Mutations in a minibinder against an Ancylobacter winged helix-turn-helix transcriptional regulator

The target was a winged helix-turn-helix transcriptional regulator from Ancylobacter.

Target sequence: MPIPQTADTRQLSRTYMMRLINLIMEDRRPGETASRRLKQAGLMSCIYTMHLAGESVTVTKLCERVKAPRNVVVEIVKALESRGFLTYRTNLHDGGRGRVYVYSLTEKARALVTVVE

Starting binder sequence: MPDLSGMSPSEVIEEIKKIAKKMGLKKLLEEFQKEMLNAPDGDDEKVEKIIEKVLKAAKNGDIDELVKLLKENQNNILLYMFILFEILYLISSQ

Co-folded model of the target and the binder:
């Protein structure tokens, strides 16, 4: 049973998505292909969707969602982090032997929300 | 997406609206996400110029130019999806 969405909620989500995508596509970097930026935009949209759903964002979950090898996802996540859109914290509850990076949107990414007028 | 080359601009827009109503933004994003594997040859300046045209047309609200670019780039799935999202955004913000 799908949960009904209000029109305002859908419009807001699309606005933020497009702003993030456009920021990535506008920020050309030396040695980075358009295809790599488009892939970053695609993964960022997945991360944003997971964020809205309250879902923890980890490399393992991203690999499941996008059906991509771990090394590919890690490379894209690092690129998004370098653009200032993602940060992480380490989950240390398992006695410190397993490192699980849980990614969050940075203030830069979230600032797109507060600029909406 | 069906082959758009035989469609008028208004037919393309109506097809996009129909798909958006049926699938919703979430499913369209899932299709974009699935196409994230390595693109075949995306590093020529022609692709970058197309991206510049798309961004400029989107900024100006020029949906007709976006439809033209969409039709011209149906064979590049990453560009196609990018242009489609720009069109969807403009249609939705009307």
């Amino acid at each position: 049973m799908p949960i009904p969405q209000t029109a305002d909620t859908r419009q807001l989500s699309r606005t933020y998505m497009m702003r993030l995508i456009n920021l990535i596509m506008e920020d050309r970097r030396p040695g980075e292909t358009a295809s790599r930026r488009l892939k970053q935009a695609g993964l960022m949209s997945c991360i944003y969707t997971m964020h809205l759903a309250g879902e923890s964002v980890t490399v393992t979950k991203l690999c499941e969602r996008v059906k991509a090898p771990r090394n590919v996802v890690v490379e894209i996540v690092k690129a998004l982090e370098s653009r200032g859109f993602l940060t992480y914290r380490t989950n240390l509850h398992d006695g410190g032997r397993g490192r699980v990076y849980v990614y969050s949107l940075t203030e830069k990414a979230r600032a797109l929300v507060t600029v909406v007028e | 997406m069906p082959d758009l080359s035989g469609m008028s601009p208004s037919e393309v827009i109506e097809e996009i609206k129909k798909i958006a109503k049926k699938m919703g933004l979430k499913k369209l994003l899932e299709e974009f996400q699935k196409e994230m594997l390595n693109a075949p040859d995306g590093d020529d300046e022609k692709v970058e110029k197309i991206i510049e045209k798309v961004l400029k047309a989107a900024k100006n609200g020029d949906i007709d130019e976006l439809v033209k670019l969409l039709k011209e780039n149906q064979n590049n799935i990453l560009l196609y999806m990018f242009i489609l999202f720009e069109i969807l955004y403009l249609i939705s913000s009307q």

All structures and effects on binding described here were computed rather than measured, and may be mistaken.

1. The first variant changed Q to K at position 33, in helix 2 of the binder, and predicted binding was unchanged from the starting design. The glutamine had hydrogen-bonded to target S45 and rested against C46. The lysine did neither and put its positive charge near target R65, a pairing that seemed to be tolerated. The starting design was retained.

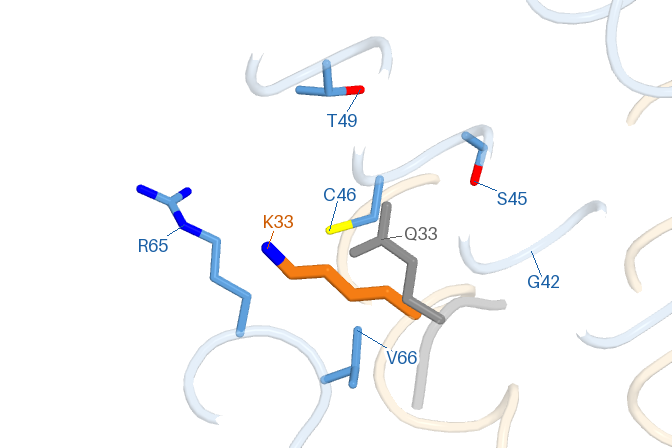
Q to K at position 33, with the old side chain in gray, the new one in orange, and target residues including S45, C46 and R65 in blue. Each close-up shows one of several predicted models, with close polar atoms joined by dashes; the text counts only contacts that most of the models share.

2. Mutating Y to W at position 89, in helix 5, was computed to be neutral, and the mutation was not kept. The tyrosine had lain against target T15 and M18, whereas the larger tryptophan met R10, S13 and R14 as the binder shifted on the target. Binder D41 and L55 gained contacts while L25, L29 and I51 lost some, so the changes may have offset each other.

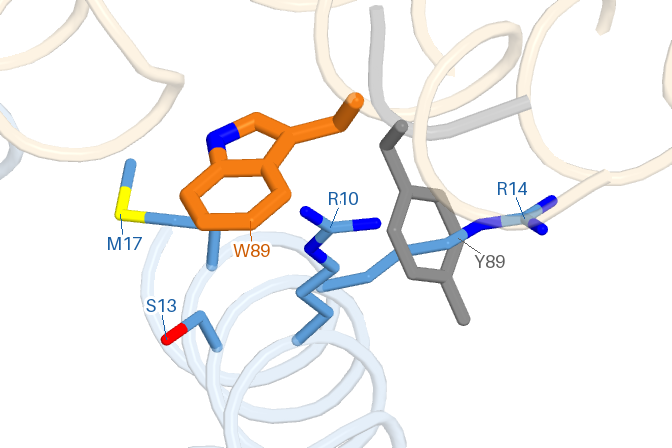
Y to W at position 89 near target R10, S13, R14 and M17, with the old binder overlaid on the new pose.

3. This variant combined K to L at position 34, in helix 2, with S to D at position 92, in helix 5. Predicted binding stayed about the same, and neither was kept. Both side chains at position 34 only grazed target V66. The aspartate formed a salt bridge with target R14 in place of the serine's hydrogen bonds to Q11 and R14, plausibly an even trade of polar interactions.

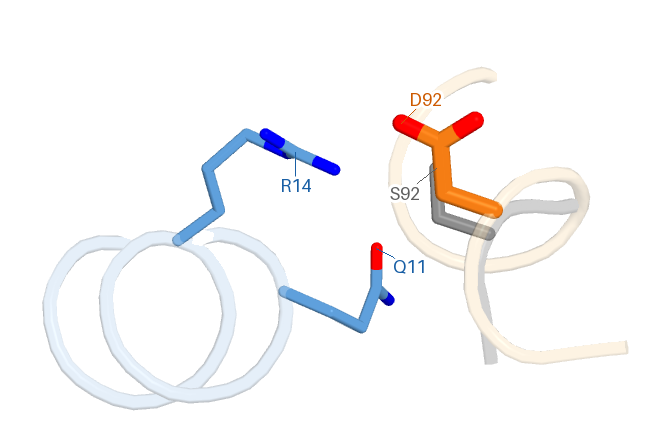
S to D at position 92, beside target Q11 and R14.

4. Changing E to N at position 86, in helix 5, left predicted binding unchanged. The shorter, neutral asparagine touched target M18 as the glutamate had, suggesting that this contact did not need a negative charge. The starting design remained the best design so far.

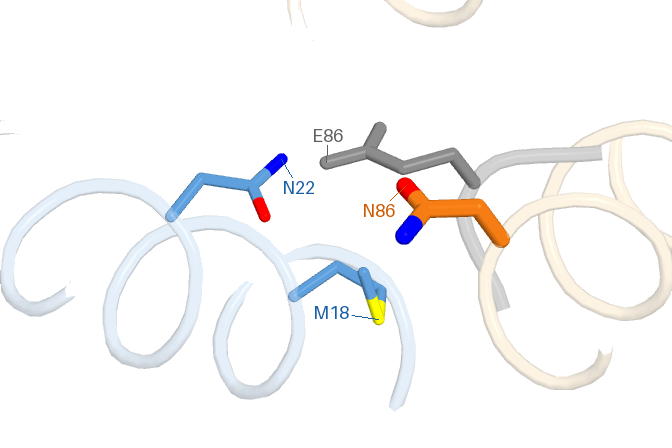
E to N at position 86, with target M18 and N22.

5. With L to Y at position 55, in helix 3, the variant was expected to be a weaker binder and was dropped. The leucine had fitted against target N22, M25 and E26, but the tyrosine engaged only E26, to which it also hydrogen-bonded. Binder Q33 and S92 lost their hydrogen bonds to target S45 and Q11, respectively. The rigid ring probably fitted this stretch of helix too poorly for its new bond to compensate.

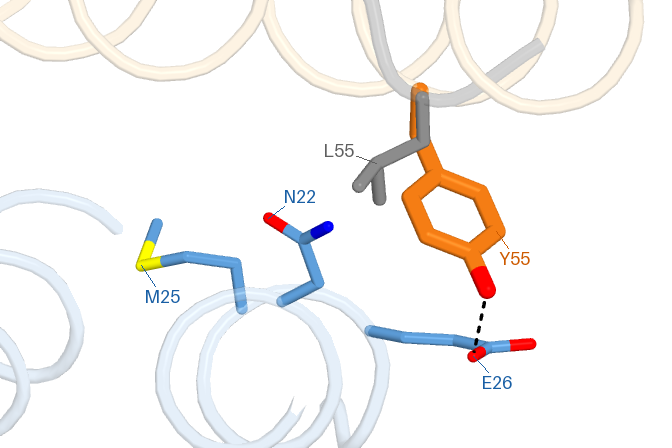
L to Y at position 55, alongside target N22, M25 and E26.

6. A charge reversal, E to R at position 52 in helix 3, made no appreciable difference to predicted binding and was not kept. It replaced a salt bridge to target R28 with two neighboring positive charges. That bridge apparently contributed little, as is common for ion pairs that water can reach.

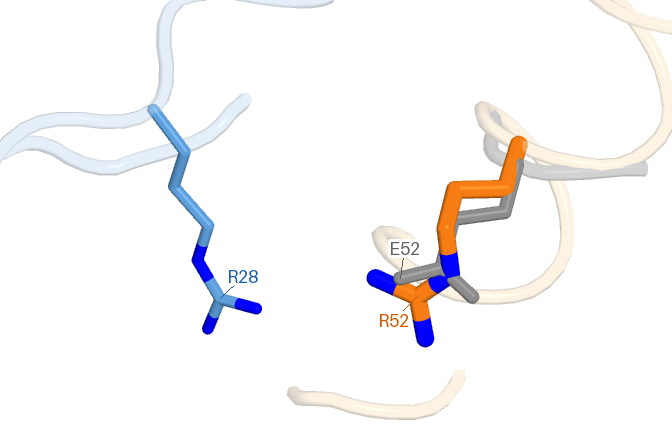
E to R at position 52, next to target R28.

7. L to M at position 25, in helix 2, was paired with I to V at position 51, in helix 3, and predicted binding was improved. The new methionine only brushed target R14, against which the leucine had packed. The smaller valine kept the isoleucine's contact with target M25 but not with A34, and the backbone of binder S92 lost its hydrogen bond to target Q11. These contacts did not explain the gain, and neither mutation could be credited alone. Both were carried forward in the best design so far.

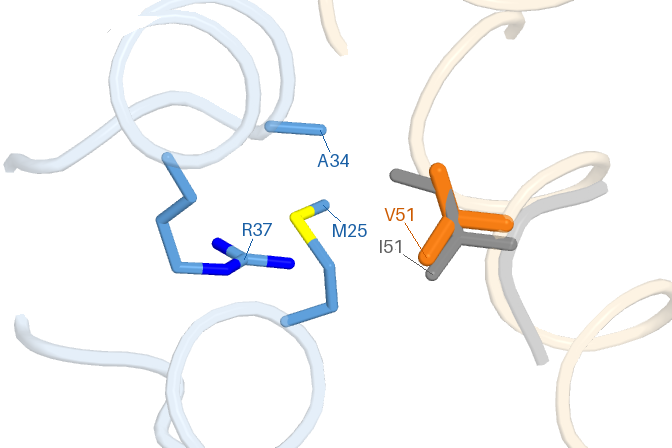
I to V at position 51, with target M25, A34 and R37.

8. The mutation of E to W at position 48, in helix 3, was computed to be unfavorable and was discarded. The glutamate had formed salt bridges with target R28 and R37 and a hydrogen bond to the backbone of A34. The tryptophan lay across target R28, T33, A34 and R37 but made none of those polar interactions. Broader packing seemed a poor substitute for a carboxylate at this positively charged site.

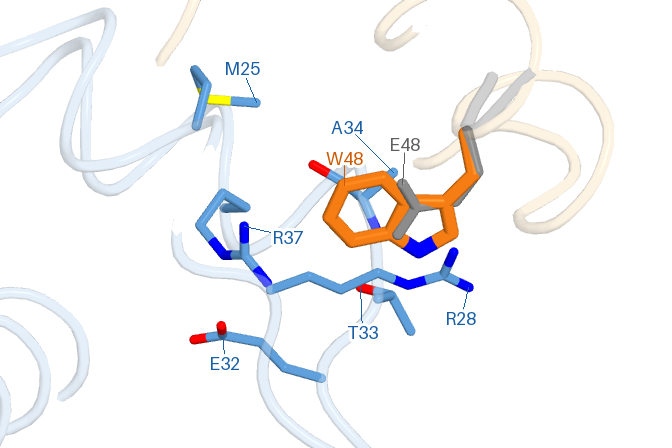
E to W at position 48, among target residues including R28, T33, A34 and R37.

9. After a change of N to K at position 60, in helix 3, predicted binding was unchanged. Neither side chain had a lasting contact with the target. Elsewhere, binder K59 gained a salt bridge with target E26, and binder D44 lost a hydrogen bond to the backbone of target A34. The mutation was not kept.

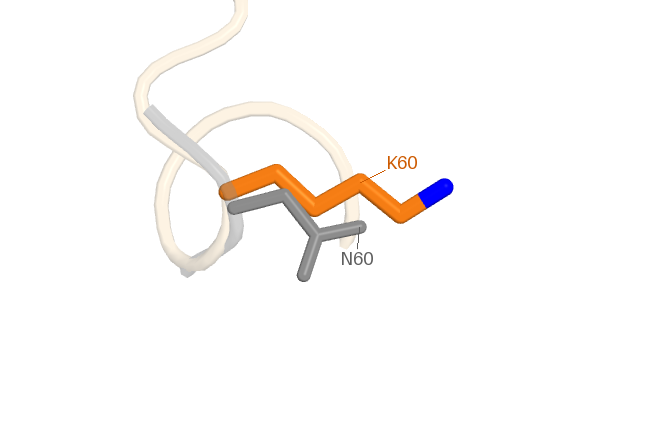
N to K at position 60, with no target residue near enough to be drawn.

10. E to N at position 86 and S to E at position 92, both in helix 5, were together computed to be neutral. The asparagine preserved a hydrogen bond to target N22, which the glutamate made in the best design so far, but lost touch with M18. At position 92, where serine had only skimmed target Q11, glutamate made a backbone hydrogen bond to it and a salt bridge with R14. As in variant 3, an acid facing R14 came with no net gain, and the pair was set aside.

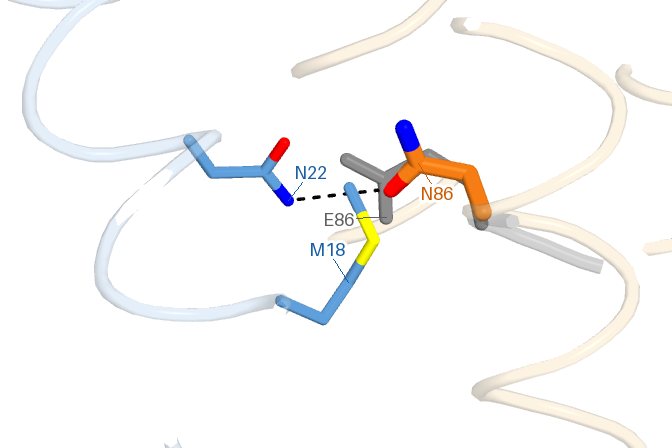
E to N at position 86, shown beside target M18 and N22.

11. Changing D to L at position 44, in the loop before helix 3, reduced predicted binding, so the aspartate stayed. Both side chains touched target T33, but leucine lacked the hydrogen bond to the backbone of A34. That bond had also vanished in variant 9 without penalty, so its loss was an incomplete explanation. The aspartate may also have suited the nearby positive charges or supported the loop's shape.

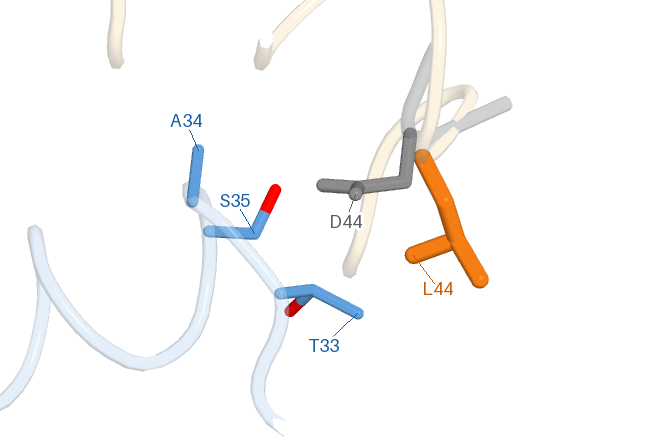
D to L at position 44, near target T33, A34 and S35.

12. The variant with L to V at position 37, in helix 2, was expected to be a stronger binder and became the best design so far. The leucine had packed only against target V66, while the valine nestled against L43, V66 and I76. Its compact, branched side chain probably seated better in this hydrophobic patch, reaching more of it despite being smaller.

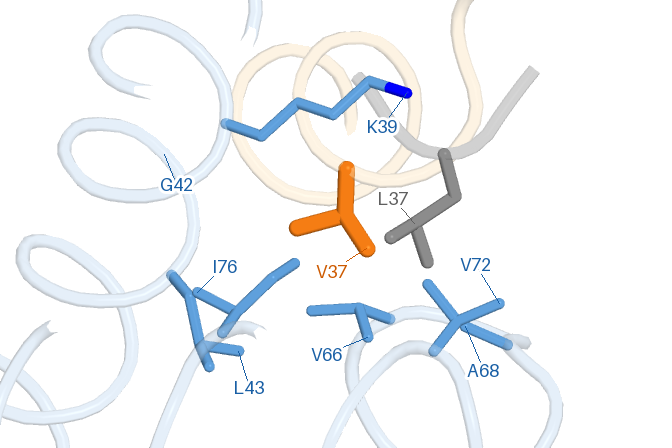
L to V at position 37, among target residues including L43, V66 and I76.

13. With F to L at position 32, in helix 2, predicted binding held steady, and the mutation was not adopted. The phenylalanine had touched target I21, whereas the leucine found no consistent partner. Binder L29, V37 and E86 also lost contacts, but binder Y89 gained packing against target R14 and M17, and binder S92 against R14, which may have compensated.

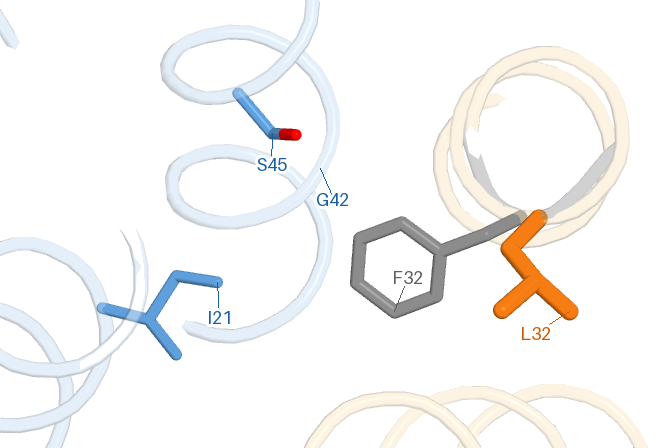
F to L at position 32, with target I21, G42 and S45.

14. Shortening E to D at position 48, in helix 3, left predicted binding unchanged, and the glutamate was retained. The aspartate no longer reached target R28, but kept the salt bridge with R37 and the hydrogen bond to the backbone of A34. Set beside the tryptophan in variant 8, this suggested that those two interactions mattered more than the bridge to R28.

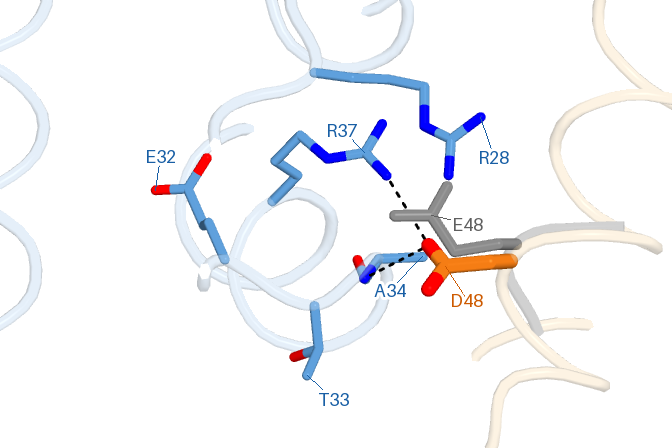
E to D at position 48, near target residues including R28, A34 and R37.

15. Mutating L to M at position 78, in helix 5, was computed to be favorable, and this variant became the best design so far. The methionine kept the leucine's contacts with target S35 and L38 and extended to K39. Its longer, flexible side chain probably followed the target helix more closely. The gain came even though binder D44 lost its hydrogen bond to target A34.

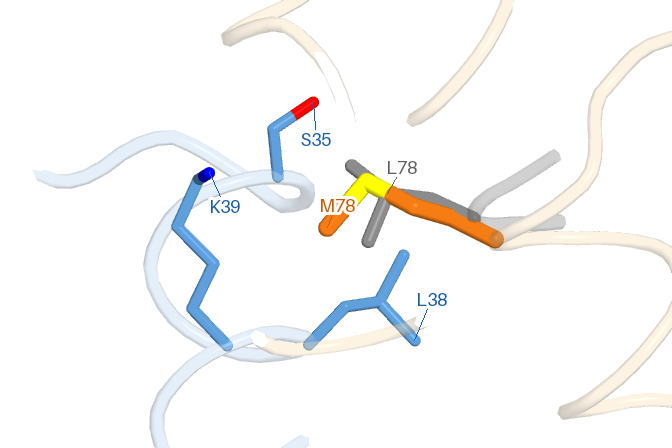
L to M at position 78, alongside target S35, L38 and K39.

16. A change of F to W at position 82, in helix 5, had little effect on predicted binding and was not kept. The phenylalanine had sat against target I21, M25 and L38, and the tryptophan held only the latter two, while binder F32 gained contact with target G42. This hydrophobic surface appeared to accept either ring without rewarding extra bulk.

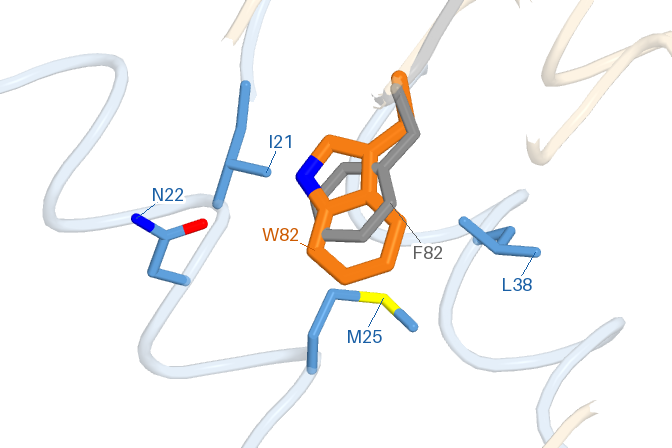
F to W at position 82, with target I21, N22, M25 and L38.

17. E to N at position 86, in helix 5, was tried alone on the best design so far, and predicted binding was unchanged. The asparagine kept the hydrogen bond to target N22 and gave up the contact with M18, while binder M25 settled against target R14. An acid and an amide seemed to serve equally here, and the glutamate stayed.

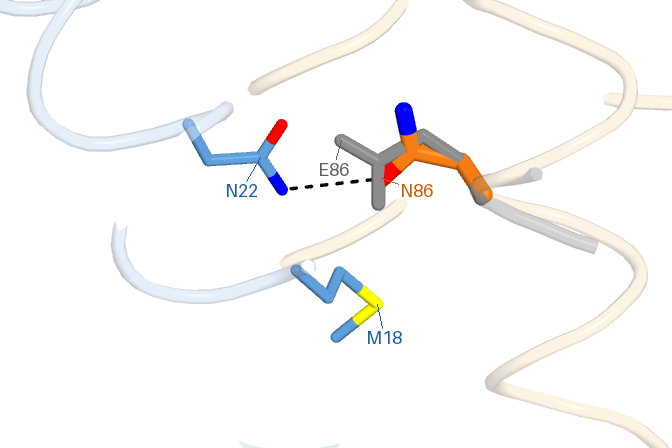
E to N at position 86, near target M18 and N22.

18. Lengthening D to E at position 41, in the loop after helix 2, was computed to be neutral. Both acids formed a salt bridge with target R36, and the glutamate also touched S35. With the charge pair already in place, the added reach apparently offered little, and the mutation was not kept.

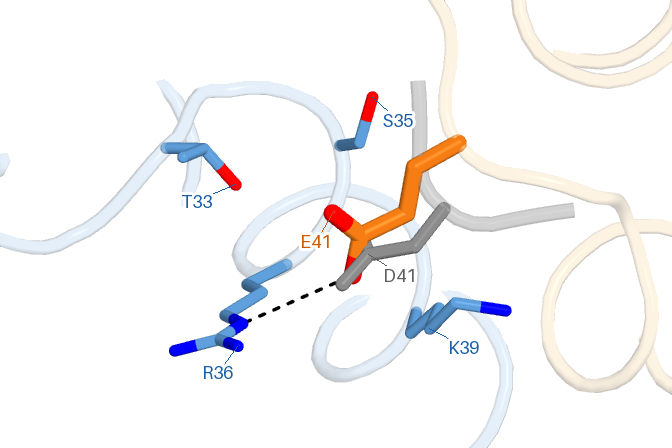
D to E at position 41, beside target T33, S35, R36 and K39.

The best design overall was variant 15, which carried L to M at position 25, L to V at position 37, I to V at position 51 and L to M at position 78. It was expected to be a far stronger binder than the starting design, and its interface was predicted with confidence.

Final binder sequence: MPDLSGMSPSEVIEEIKKIAKKMGMKKLLEEFQKEMVNAPDGDDEKVEKIVEKVLKAAKNGDIDELVKLLKENQNNIMLYMFILFEILYLISSQ

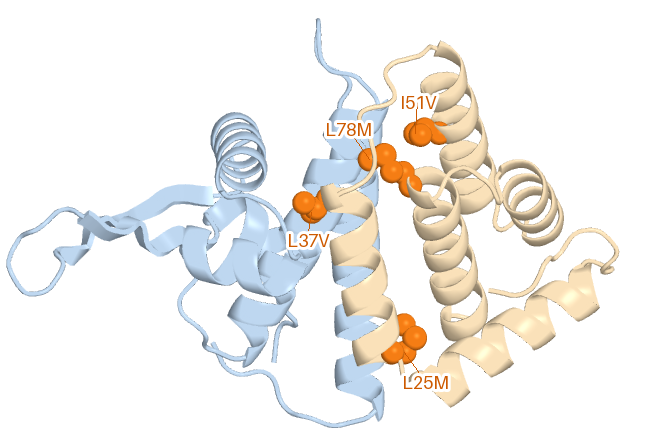
The whole final complex, with the target in pale blue, the binder in pale orange and the side chains that differ from the start as orange spheres.

The predictions favored hydrophobic side chains matched to the target's shape: a compact valine at binder position 37 against target L43, V66 and I76, and a flexible methionine at position 78 along target S35, L38 and K39. Methionine at position 25 and valine at position 51 were favored as a pair, for unclear reasons. Leucine at position 55 and either aromatic ring tried at position 82 covered the surface around target M25. Binder L29, F32, M36 and Y89 extended the packing over target M17, I21, L38 and M18, respectively.

Among polar positions, the predictions favored an acid of either length at binder position 48, facing target R37 and the backbone of A34, and aspartate over leucine at position 44. Either acid served at position 41 opposite target R36, as did glutamate or asparagine at position 86 opposite target N22. Salt bridges to target R28 appeared dispensable, and variants that added one to R14 gained nothing overall. The predicted choices to avoid were hydrophobic replacements for the acids at positions 44 and 48, and a tyrosine ring at position 55. Extra bulk from tryptophan improved predicted binding at none of the positions where it was tried.